# An antibody Fv against a peptidoglycan binding-like domain

The binder covered a largely helical face of the peptidoglycan binding-like domain-containing protein from Calditerricola satsumensis. This surface and its adjoining loops presented arginines and lysines alongside aromatic and aliphatic side chains.

Target sequence: MVIDGPLFGYAGVEYRKLVRGDRGSLVVLVQNRLRAAGYYKGSCHGVFDGATEYAVKRFQRAWGLPVTGLIGWQDYVALGLIE

Starting Fv: VH: QVQLQESGPGLVKPSETLSLTCTVSGGSISSGPSLLGWIRQPPGKGLEWIGSIERSGITYYNPSLKSRVTISVDTSKNQFSLKMNSMTAADTAVYYCARKVLEFDDDDDPDDDEIKVYWGQGTLVTVSS VL: QSALTQPPSVSGAPGQRVAISCTGSSANIGGGFGVHWYQQLPRTAPKLLIYGNNNRQSGVPDRFSGSQSGTSASLVITGLQPEDEADYFCQSYASIGGAQVFGTGTKVTVL

The predicted pose of the binder on its target:
């Protein structure tokens, strides 16, 4: 597990940058949102794997975000997880 | 093949609520990732984004309009709607609905995905006493 | 509301090159948000030309191209044709609230 970038809290959840290889409940939260939006079709298993990264890139492309495959502040805002 | 059509009153009195519906045909608003939006254009002027609703139900609103706008979706009718309260003459415009869709195959490289944006033909809404 | 700034009009003779600027800020284009370009023919709805700065929509001629640098984007039309006479709008996303922001619009006149 690699943790990178600053932590920030919102609505009782601490958010951080997520990258391929990351694990945990925050990855589950992101996978659930990507699946609800139609970008992700896998199980929400909490592992930021290749399929998750592809879903992130698709989401980013659709929203005019930098297509990084990583989850940062701007991605959380666009996913509707923070304001 | 996908078509969008706005429907609703062309005339609204000052202080009243505008209610518009966009009907989508030729494809389900629930299939694939899409963003359903409302944009307006005062006569002879530019485009202003009003708000959008994402397939998951999350809404996004223009901050300058947020206090008086509600966007909703009815998947069973393949429709999405705009309500805008407290209309004034400054709100006179052509109102467009639009659907932005990312088209992809699950097995494809995301770099090959194509964005398509479908617009309705627009409906003029005049605010006048 | 912070519209992206575009020149009100540009013109060129058939066959010439015109460029349309779209200037934003660090809150949108400068934050890395991609720029879409729309063409609006008279009395019609806008039509997507370019998405994500430089990707042409299927069916859009090669003479349309887009680019982005810093807080600005540009749409270039080479080999200008009479049918290119239209209004052109840029659009990006803002970093706050998932907001979309349109440019002020540019009328292209073919002389």
């Amino acid at each position: 597990m690699v943790i990178d970038g600053p932590l920030f809290g919102y609505a009782g959840v601490e958010y951080r940058k997520l990258v391929r290889g990351d694990r945990g409940s925050l990855v589950v939260l992101v996978q659930n949102r990507l699946r609800a939006a139609g970008y992700y079709k896998g199980s929400c298993h909490g592992v930021f794997d290749g399929a998750t990264e592809y879903a992130v890139k698709r989401f980013q492309r659709a929203w005019g975000l930098p297509v990084t495959g990583l989850i940062g502040w701007q991605d959380y805002v666009a996913l509707g997880l923070i304001e | 093949q996908v078509q969008l059509q706005e429907s609703g009153p062309g005339l609204v009195k000052p202080s009243e609520t505008l209610s518009l519906t966009c009907t989508v045909s030729g494809g389900s608003i629930s299939s694939g990732p899409s963003l359903l939006g409302w944009i307006r254009q005062p006569p002879g002027k530019g485009l202003e984004w009003i708000g959008s609703i994402e397939r998951s139900g999350i809404t996004y609103y223009n901050p300058s309009l947020k206090s008086r706008v509600t966007i909703s979706v009815d998947t069973s009718k393949n429709q999405f709607s705009l309500k805008m309260n407290s209309m004034t003459a400054a709100d006179t415009a052509v109102y467009y609905c639009a659907r932005k869709v990312l088209e992809f195959d699950d097995d494809d490289d995301p770099d090959d995905d194509e964005i398509k944006v479908y617009w309705g033909q627009g409906t003029l809404v005049t605010v006048s006493s | 509301q912070s519209a992206l700034t575009q020149p009100p009009s540009v013109s060129g003779a058939p066959g010439q090159r015109v460029a349309i600027s779209c200037t934003g800020s660090s809150a949108n284009i400068g934050g890395g948000f991609g720029v879409h370009w729309y063409q609006q023919l008279p009395r019609t709805a806008p039509k997507l030309l370019i998405y994500g700065n430089n990707n042409r929509q299927s069916g859009v001629p090669d003479r349309f191209s887009g680019s982005q640098s810093g807080t600005s984007a540009s749409l270039v039309i080479t080999g200008l044709q009479p049918e290119d006479e239209a209004d052109y709008f840029c659009q990006s996303y803002a970093s706050i609230g998932g907001a979309q922001v349109f440019g002020t619009g540019t009328k292209v006149t073919v002389l």

Both the structures and each change's effect on binding were computed, not measured. Numbering runs sequentially along each chain. Binder residues are marked heavy or light, and all others belong to the target.

## Heavy CDR3 and light CDR2

Trial 1 combined heavy K100R with light N55K, at positions that only grazed Ala62 and Arg61, respectively. The binder with both changes was expected to bind more avidly than the starting design, and it became the incumbent. Heavy Arg100 rested against Ala62 and hydrogen-bonded to its backbone, while light Lys55 put a positive charge near Arg61. The arginine's longer reach seemed the likelier benefit, but neither change was tried alone.

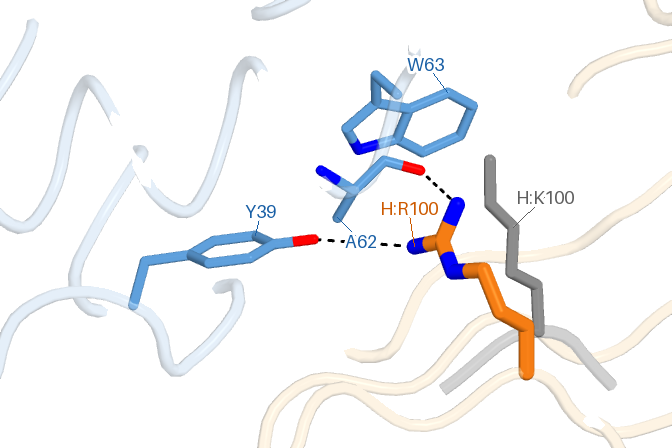
Heavy K100R, with the old side chain gray, the new one orange, and target Tyr39, Ala62 and Trp63 blue. Here and below, any dashes link polar atoms that lie close in one sampled model; the text goes by what most predictions agree on, which may be fewer bonds.

Trial 2, heavy D113L, replaced an aspartate that lay against Arg58 and formed a salt bridge with it. The variant was predicted to bind far less strongly, and it was dropped. It could not be placed reliably on the target, so its contacts were unknown. Leucine presumably left Arg58 without an important countercharge.

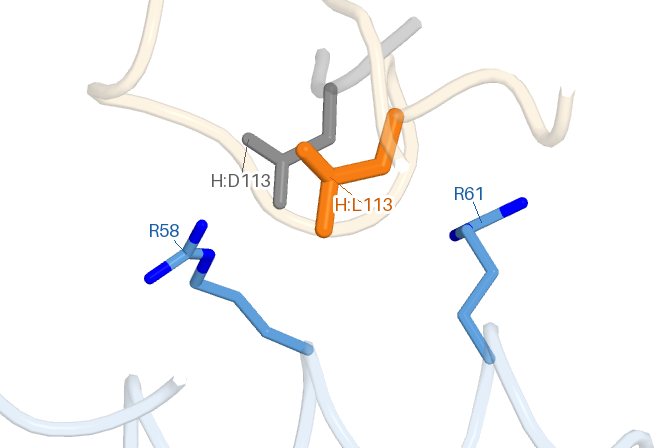
Heavy D113L, with target Arg58 and Arg61.

## Around Trp63 and its neighbours

Trial 3, light G98L, added a side chain where glycine had just brushed Trp63. In the model, this appeared to leave the binder better at binding, and it was kept. Light Leu98 packed against Trp63 and Ala78, probably burying nonpolar surface that glycine could not cover. Heavy Tyr60 also gained a hydrogen bond to Arg33.

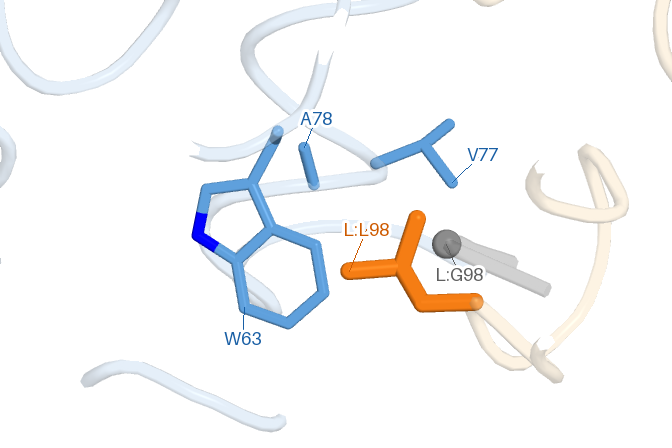
Light G98L, with target Trp63, Val77 and Ala78.

Trial 4, heavy I115W, enlarged a residue then resting on Ala62. This binder was predicted to bind less avidly than the incumbent and was set aside. The tryptophan reached Tyr39 as well as Ala62, and heavy Phe104 picked up Tyr39 and Lys41. However, heavy Leu102 left Tyr39, and heavy Asp105 lost its backbone hydrogen bond to Arg58. Accommodating the ring may have disturbed the surrounding loop.

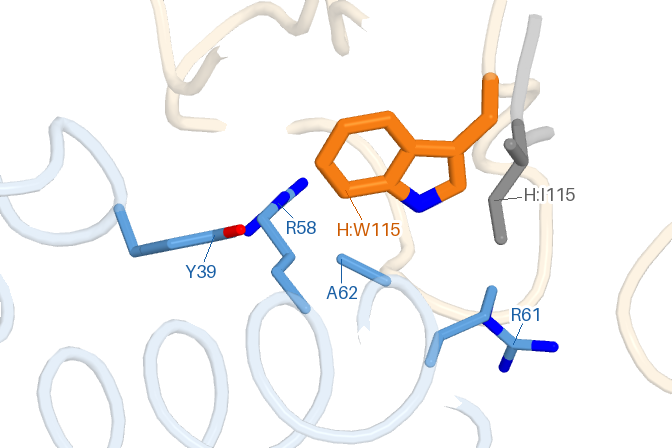
Heavy I115W, with target Tyr39, Arg58, Arg61 and Ala62.

Trial 5 paired heavy Y60H with light Y93L. Both tyrosines touched Trp63, and the heavy one also hydrogen-bonded to Arg33. The variant was predicted to bind more strongly, and both changes were carried forward. Heavy His60 contacted Trp63 and Ala78 and hydrogen-bonded to the Val77 backbone, while light Leu93 lay along Trp63, Gly64 and Leu65. Heavy Glu54 traded a salt bridge with Arg33 for a hydrogen bond to Trp63. Together, the smaller side chains may have allowed a closer fit around the indole.

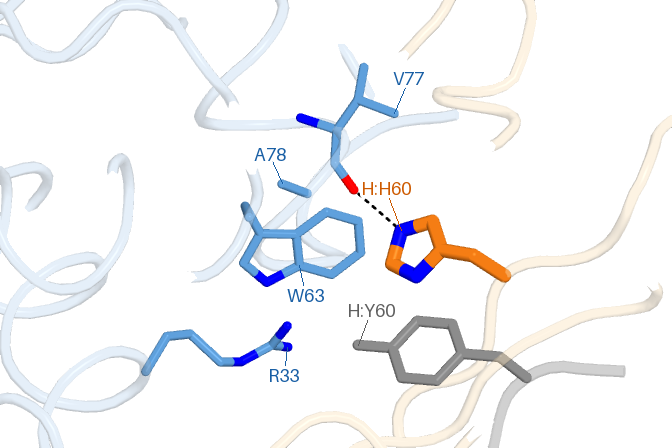
Heavy Y60H, with target Arg33, Trp63, Val77 and Ala78.

Trial 6 made heavy E54W and light S95T, replacing that glutamate bonded to Trp63 and a serine that skimmed Gln74. As modelled, the pair appeared to leave the binder worse at binding, so the incumbent stayed. Heavy Trp54 met Ala37, Phe59, Trp63 and Leu79, while light Thr95 remained peripheral. The added packing perhaps failed to repay the lost bond to Trp63.

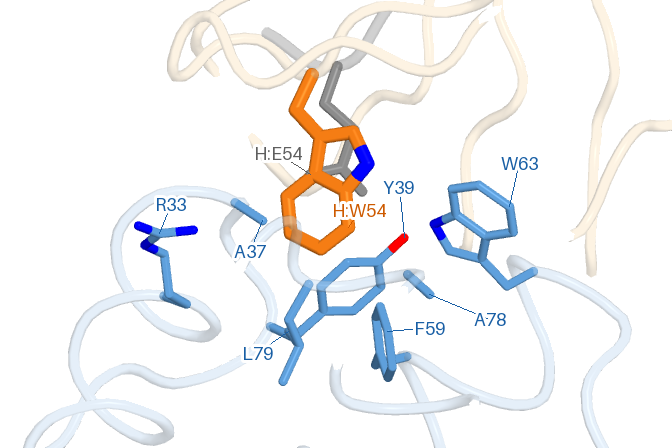
Heavy E54W, with target residues including Ala37, Phe59, Trp63 and Leu79.

Trial 7 joined heavy L35I to heavy L102F. The first leucine touched Trp63, and the second touched Tyr39, Arg58 and Arg61. The resulting binder was expected to bind less avidly than the incumbent and was not kept. Both positions retained their partners, and heavy Phe102 added Ala62, but light Leu93 and light Leu98 came away from Trp63. That loosening might explain the decline, although neither change could be singled out.

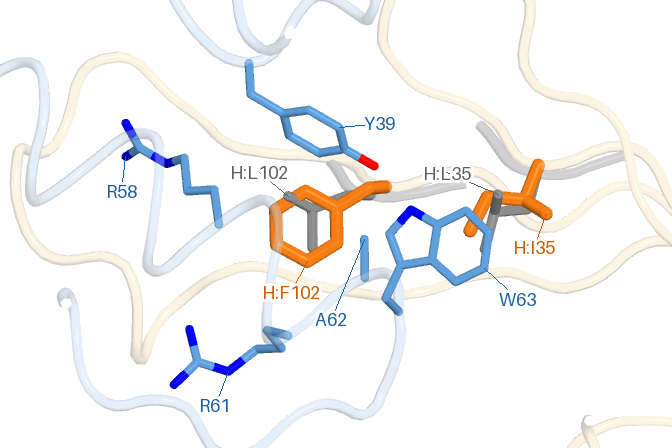
Heavy L102F and L35I, with target Tyr39, Arg58, Arg61, Ala62 and Trp63.

Trial 8 introduced heavy H60F and heavy F104Q. The histidine had engaged Trp63, Ala78 and the Val77 backbone, and the phenylalanine had leaned on Arg58. The variant was computed to bind about as strongly, leaving the incumbent in place. Heavy Phe60 kept the packing without the hydrogen bond, and heavy Gln104 scarcely reached Arg58. Gains elsewhere, including a hydrogen bond from heavy Arg100 to Tyr39, may have balanced the losses.

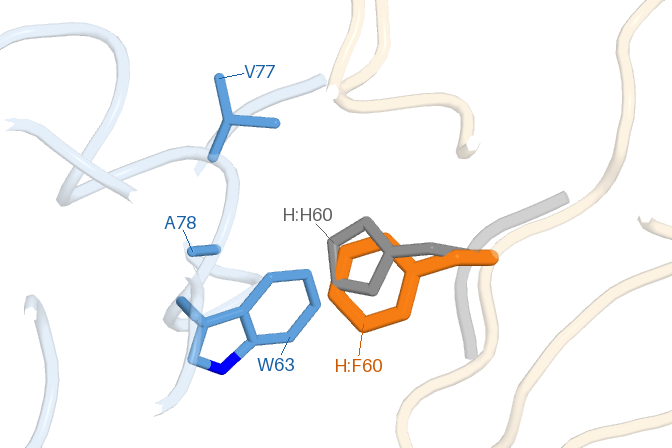
Heavy H60F, with target Trp63, Val77 and Ala78.

## The two CDR3 loops and heavy CDR1

Trial 9 repeated heavy I115W on the newer incumbent, where the isoleucine lay against Arg61. In the model, the change appeared to leave the binder worse at binding, and it was discarded. The tryptophan touched Ala62 and hydrogen-bonded to the Arg61 backbone, while light Leu93 lost Gly64. These contacts did not clearly explain the result.

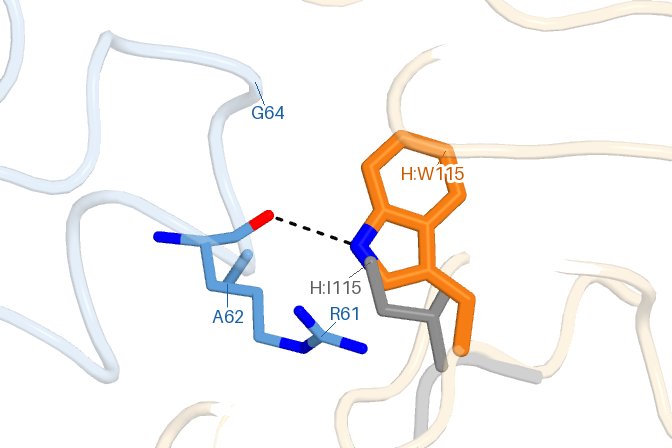
Heavy I115W, with target Arg61, Ala62 and Gly64.

Trial 10 combined heavy D108Q with light L98Y. The aspartate's backbone hydrogen-bonded to Arg58, and the leucine by now sat among Trp63, Leu65, Gln74, Val77 and Ala78. This binder was predicted to bind far less avidly than the incumbent and was dropped. Heavy Gln108 kept the backbone bond. Light Tyr98 bonded to the Gln74 backbone, but both it and light Leu93 lost Trp63. A poorly fitting ring, less negative charge near Arg58, or both could have been responsible.

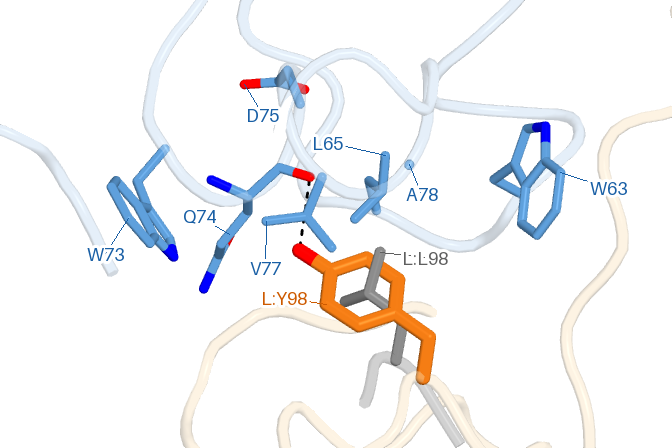
Light L98Y, with target residues including Trp63, Leu65, Gln74, Val77 and Ala78.

Trial 11 brought heavy L102F and heavy I115W together. Both old residues touched Arg61, and the leucine also met Tyr39 and Arg58. The variant was expected to bind about as strongly as the incumbent, which was retained. Heavy Phe102 contacted Arg58, Arg61 and Ala62, while heavy Trp115 repeated its contacts from trial 9. Since the tryptophan alone had been unfavorable, the phenylalanine seemed to offset its cost, though the contacts did not show how.

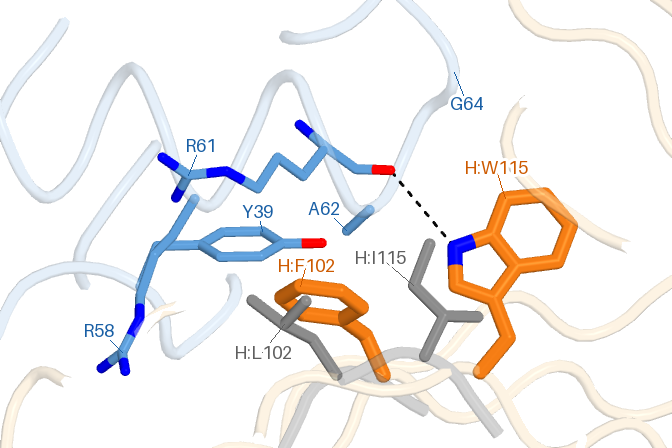
Heavy L102F and I115W, with target Tyr39, Arg58, Arg61, Ala62 and Gly64.

Trial 12 made heavy L35S and light L93T. Both leucines rested on Trp63, and the light one extended to Gly64 and Leu65. As modelled, the pair appeared to leave the binder worse at binding, and it was set aside. Heavy Ser35 made no lasting contact, and light Thr93 offered only a hydrogen bond to the Trp63 backbone. The small polar groups probably gave up useful hydrophobic cover.

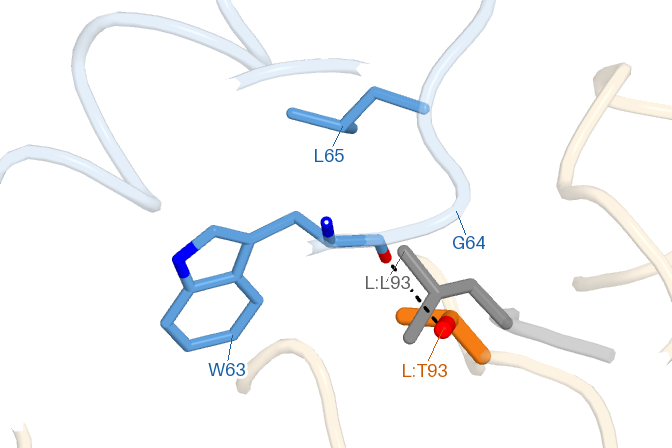
Light L93T, with target Trp63, Gly64 and Leu65.

Trial 13 paired heavy L35I, at the leucine against Trp63, with light S95N, at the serine grazing Gln74. This binder was expected to bind about as avidly as the incumbent and did not replace it. Heavy Ile35 touched Ala62 and Trp63, light Asn95 stayed marginal, and light Leu98 lost Trp63. Isoleucine apparently supplied enough nonpolar contact in this combination.

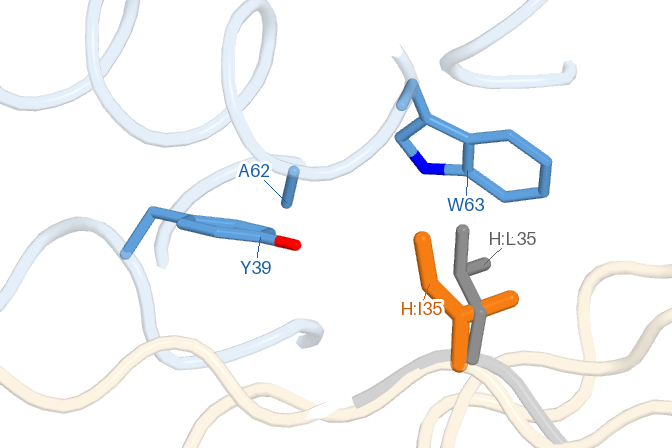
Heavy L35I, with target Tyr39, Ala62 and Trp63.

## The basic helix beneath heavy CDR3

Trial 14 combined heavy L35I with heavy P110E. The leucine touched Trp63, while the proline lay on Tyr54, Lys57 and Arg58 and hydrogen-bonded through its backbone to Arg61. The variant was predicted to bind about as strongly, and the incumbent stood. Heavy Ile35 kept Trp63, and heavy Glu110 engaged Tyr54 by packing and a backbone hydrogen bond. Arg61 switched its salt bridge from heavy Asp111 to heavy Asp113, suggesting that this acidic loop could exchange partners at little cost.

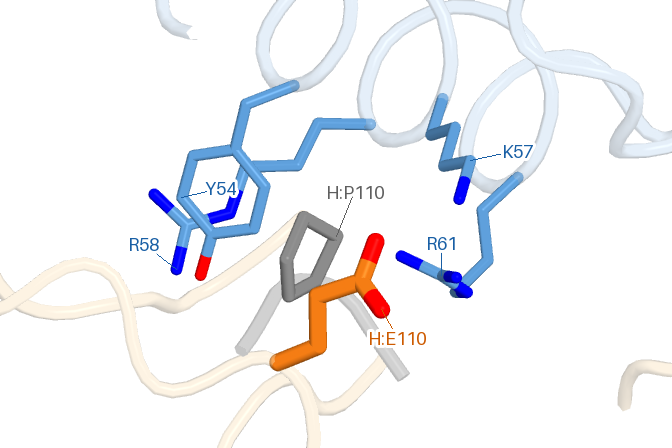
Heavy P110E, with target Tyr54, Lys57, Arg58 and Arg61.

Trial 15, heavy P110D, changed only that proline beside Tyr54, Lys57, Arg58 and Arg61. In the model, it appeared to leave the binder no better or worse at binding, and it was not adopted. Heavy Asp110 and heavy Asp113 both formed salt bridges with Arg61, while heavy Leu102 and heavy Ile115 lost hold of it. New charge pairing may have been cancelled by lost packing.

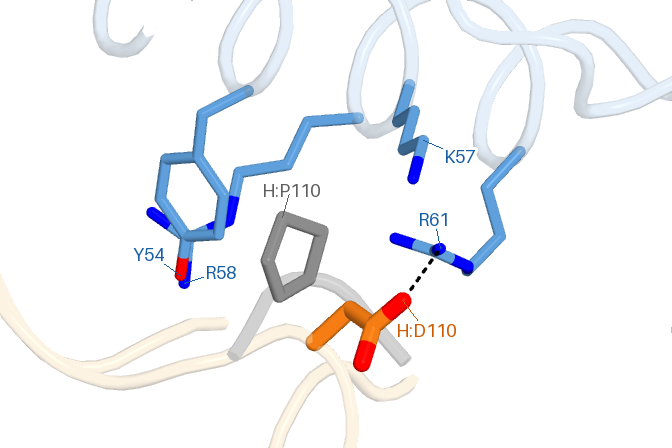
Heavy P110D, with target Tyr54, Lys57, Arg58 and Arg61.

## The whole interface

The best design emerged from trial 5 and carried heavy K100R and Y60H with light N55K, Y93L and G98L. It was predicted to bind far better than the starting Fv, with a confidently modelled interface.

Final Fv: VH: QVQLQESGPGLVKPSETLSLTCTVSGGSISSGPSLLGWIRQPPGKGLEWIGSIERSGITHYNPSLKSRVTISVDTSKNQFSLKMNSMTAADTAVYYCARRVLEFDDDDDPDDDEIKVYWGQGTLVTVSS VL: QSALTQPPSVSGAPGQRVAISCTGSSANIGGGFGVHWYQQLPRTAPKLLIYGNNKRQSGVPDRFSGSQSGTSASLVITGLQPEDEADYFCQSLASIGLAQVFGTGTKVTVL

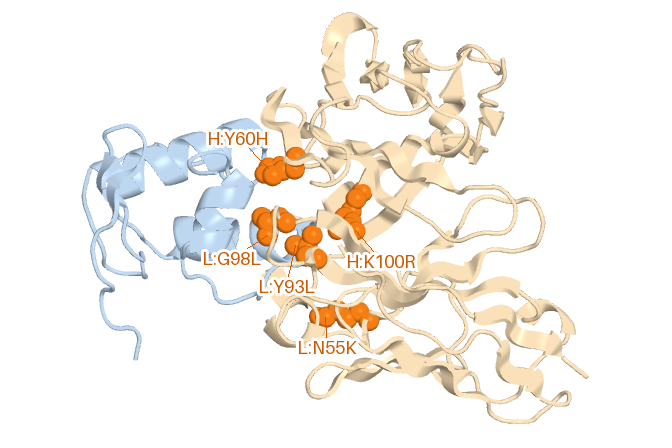
The final complex, with the target pale blue, the binder pale orange, and side chains that differ from the start as orange spheres.

The predictions favored a close, mostly nonpolar fit around Trp63 and the adjoining Leu65, Val77 and Ala78. Medium-sized aliphatic side chains served at heavy 35, light 93 and light 98, with the clearest evidence for light Leu98. A compact ring suited heavy 60, and the best design had hydrogen bonds from heavy Glu54 to Trp63 and from heavy Arg100 to the Ala62 backbone.

Over Lys41, Arg58 and Arg61, the predictions favored an acidic heavy CDR3, especially heavy Asp113 opposite Arg58, while heavy 110 accepted proline or an acid. They argued against removing that salt bridge to Arg58 and against tryptophan alone at heavy 115. Paired changes also cautioned against large aromatics at heavy 54 or light 98, and against small polar replacements for the leucines around Trp63. Extra contacts at one position often came with losses at another, so the fit of the whole interface was the better guide.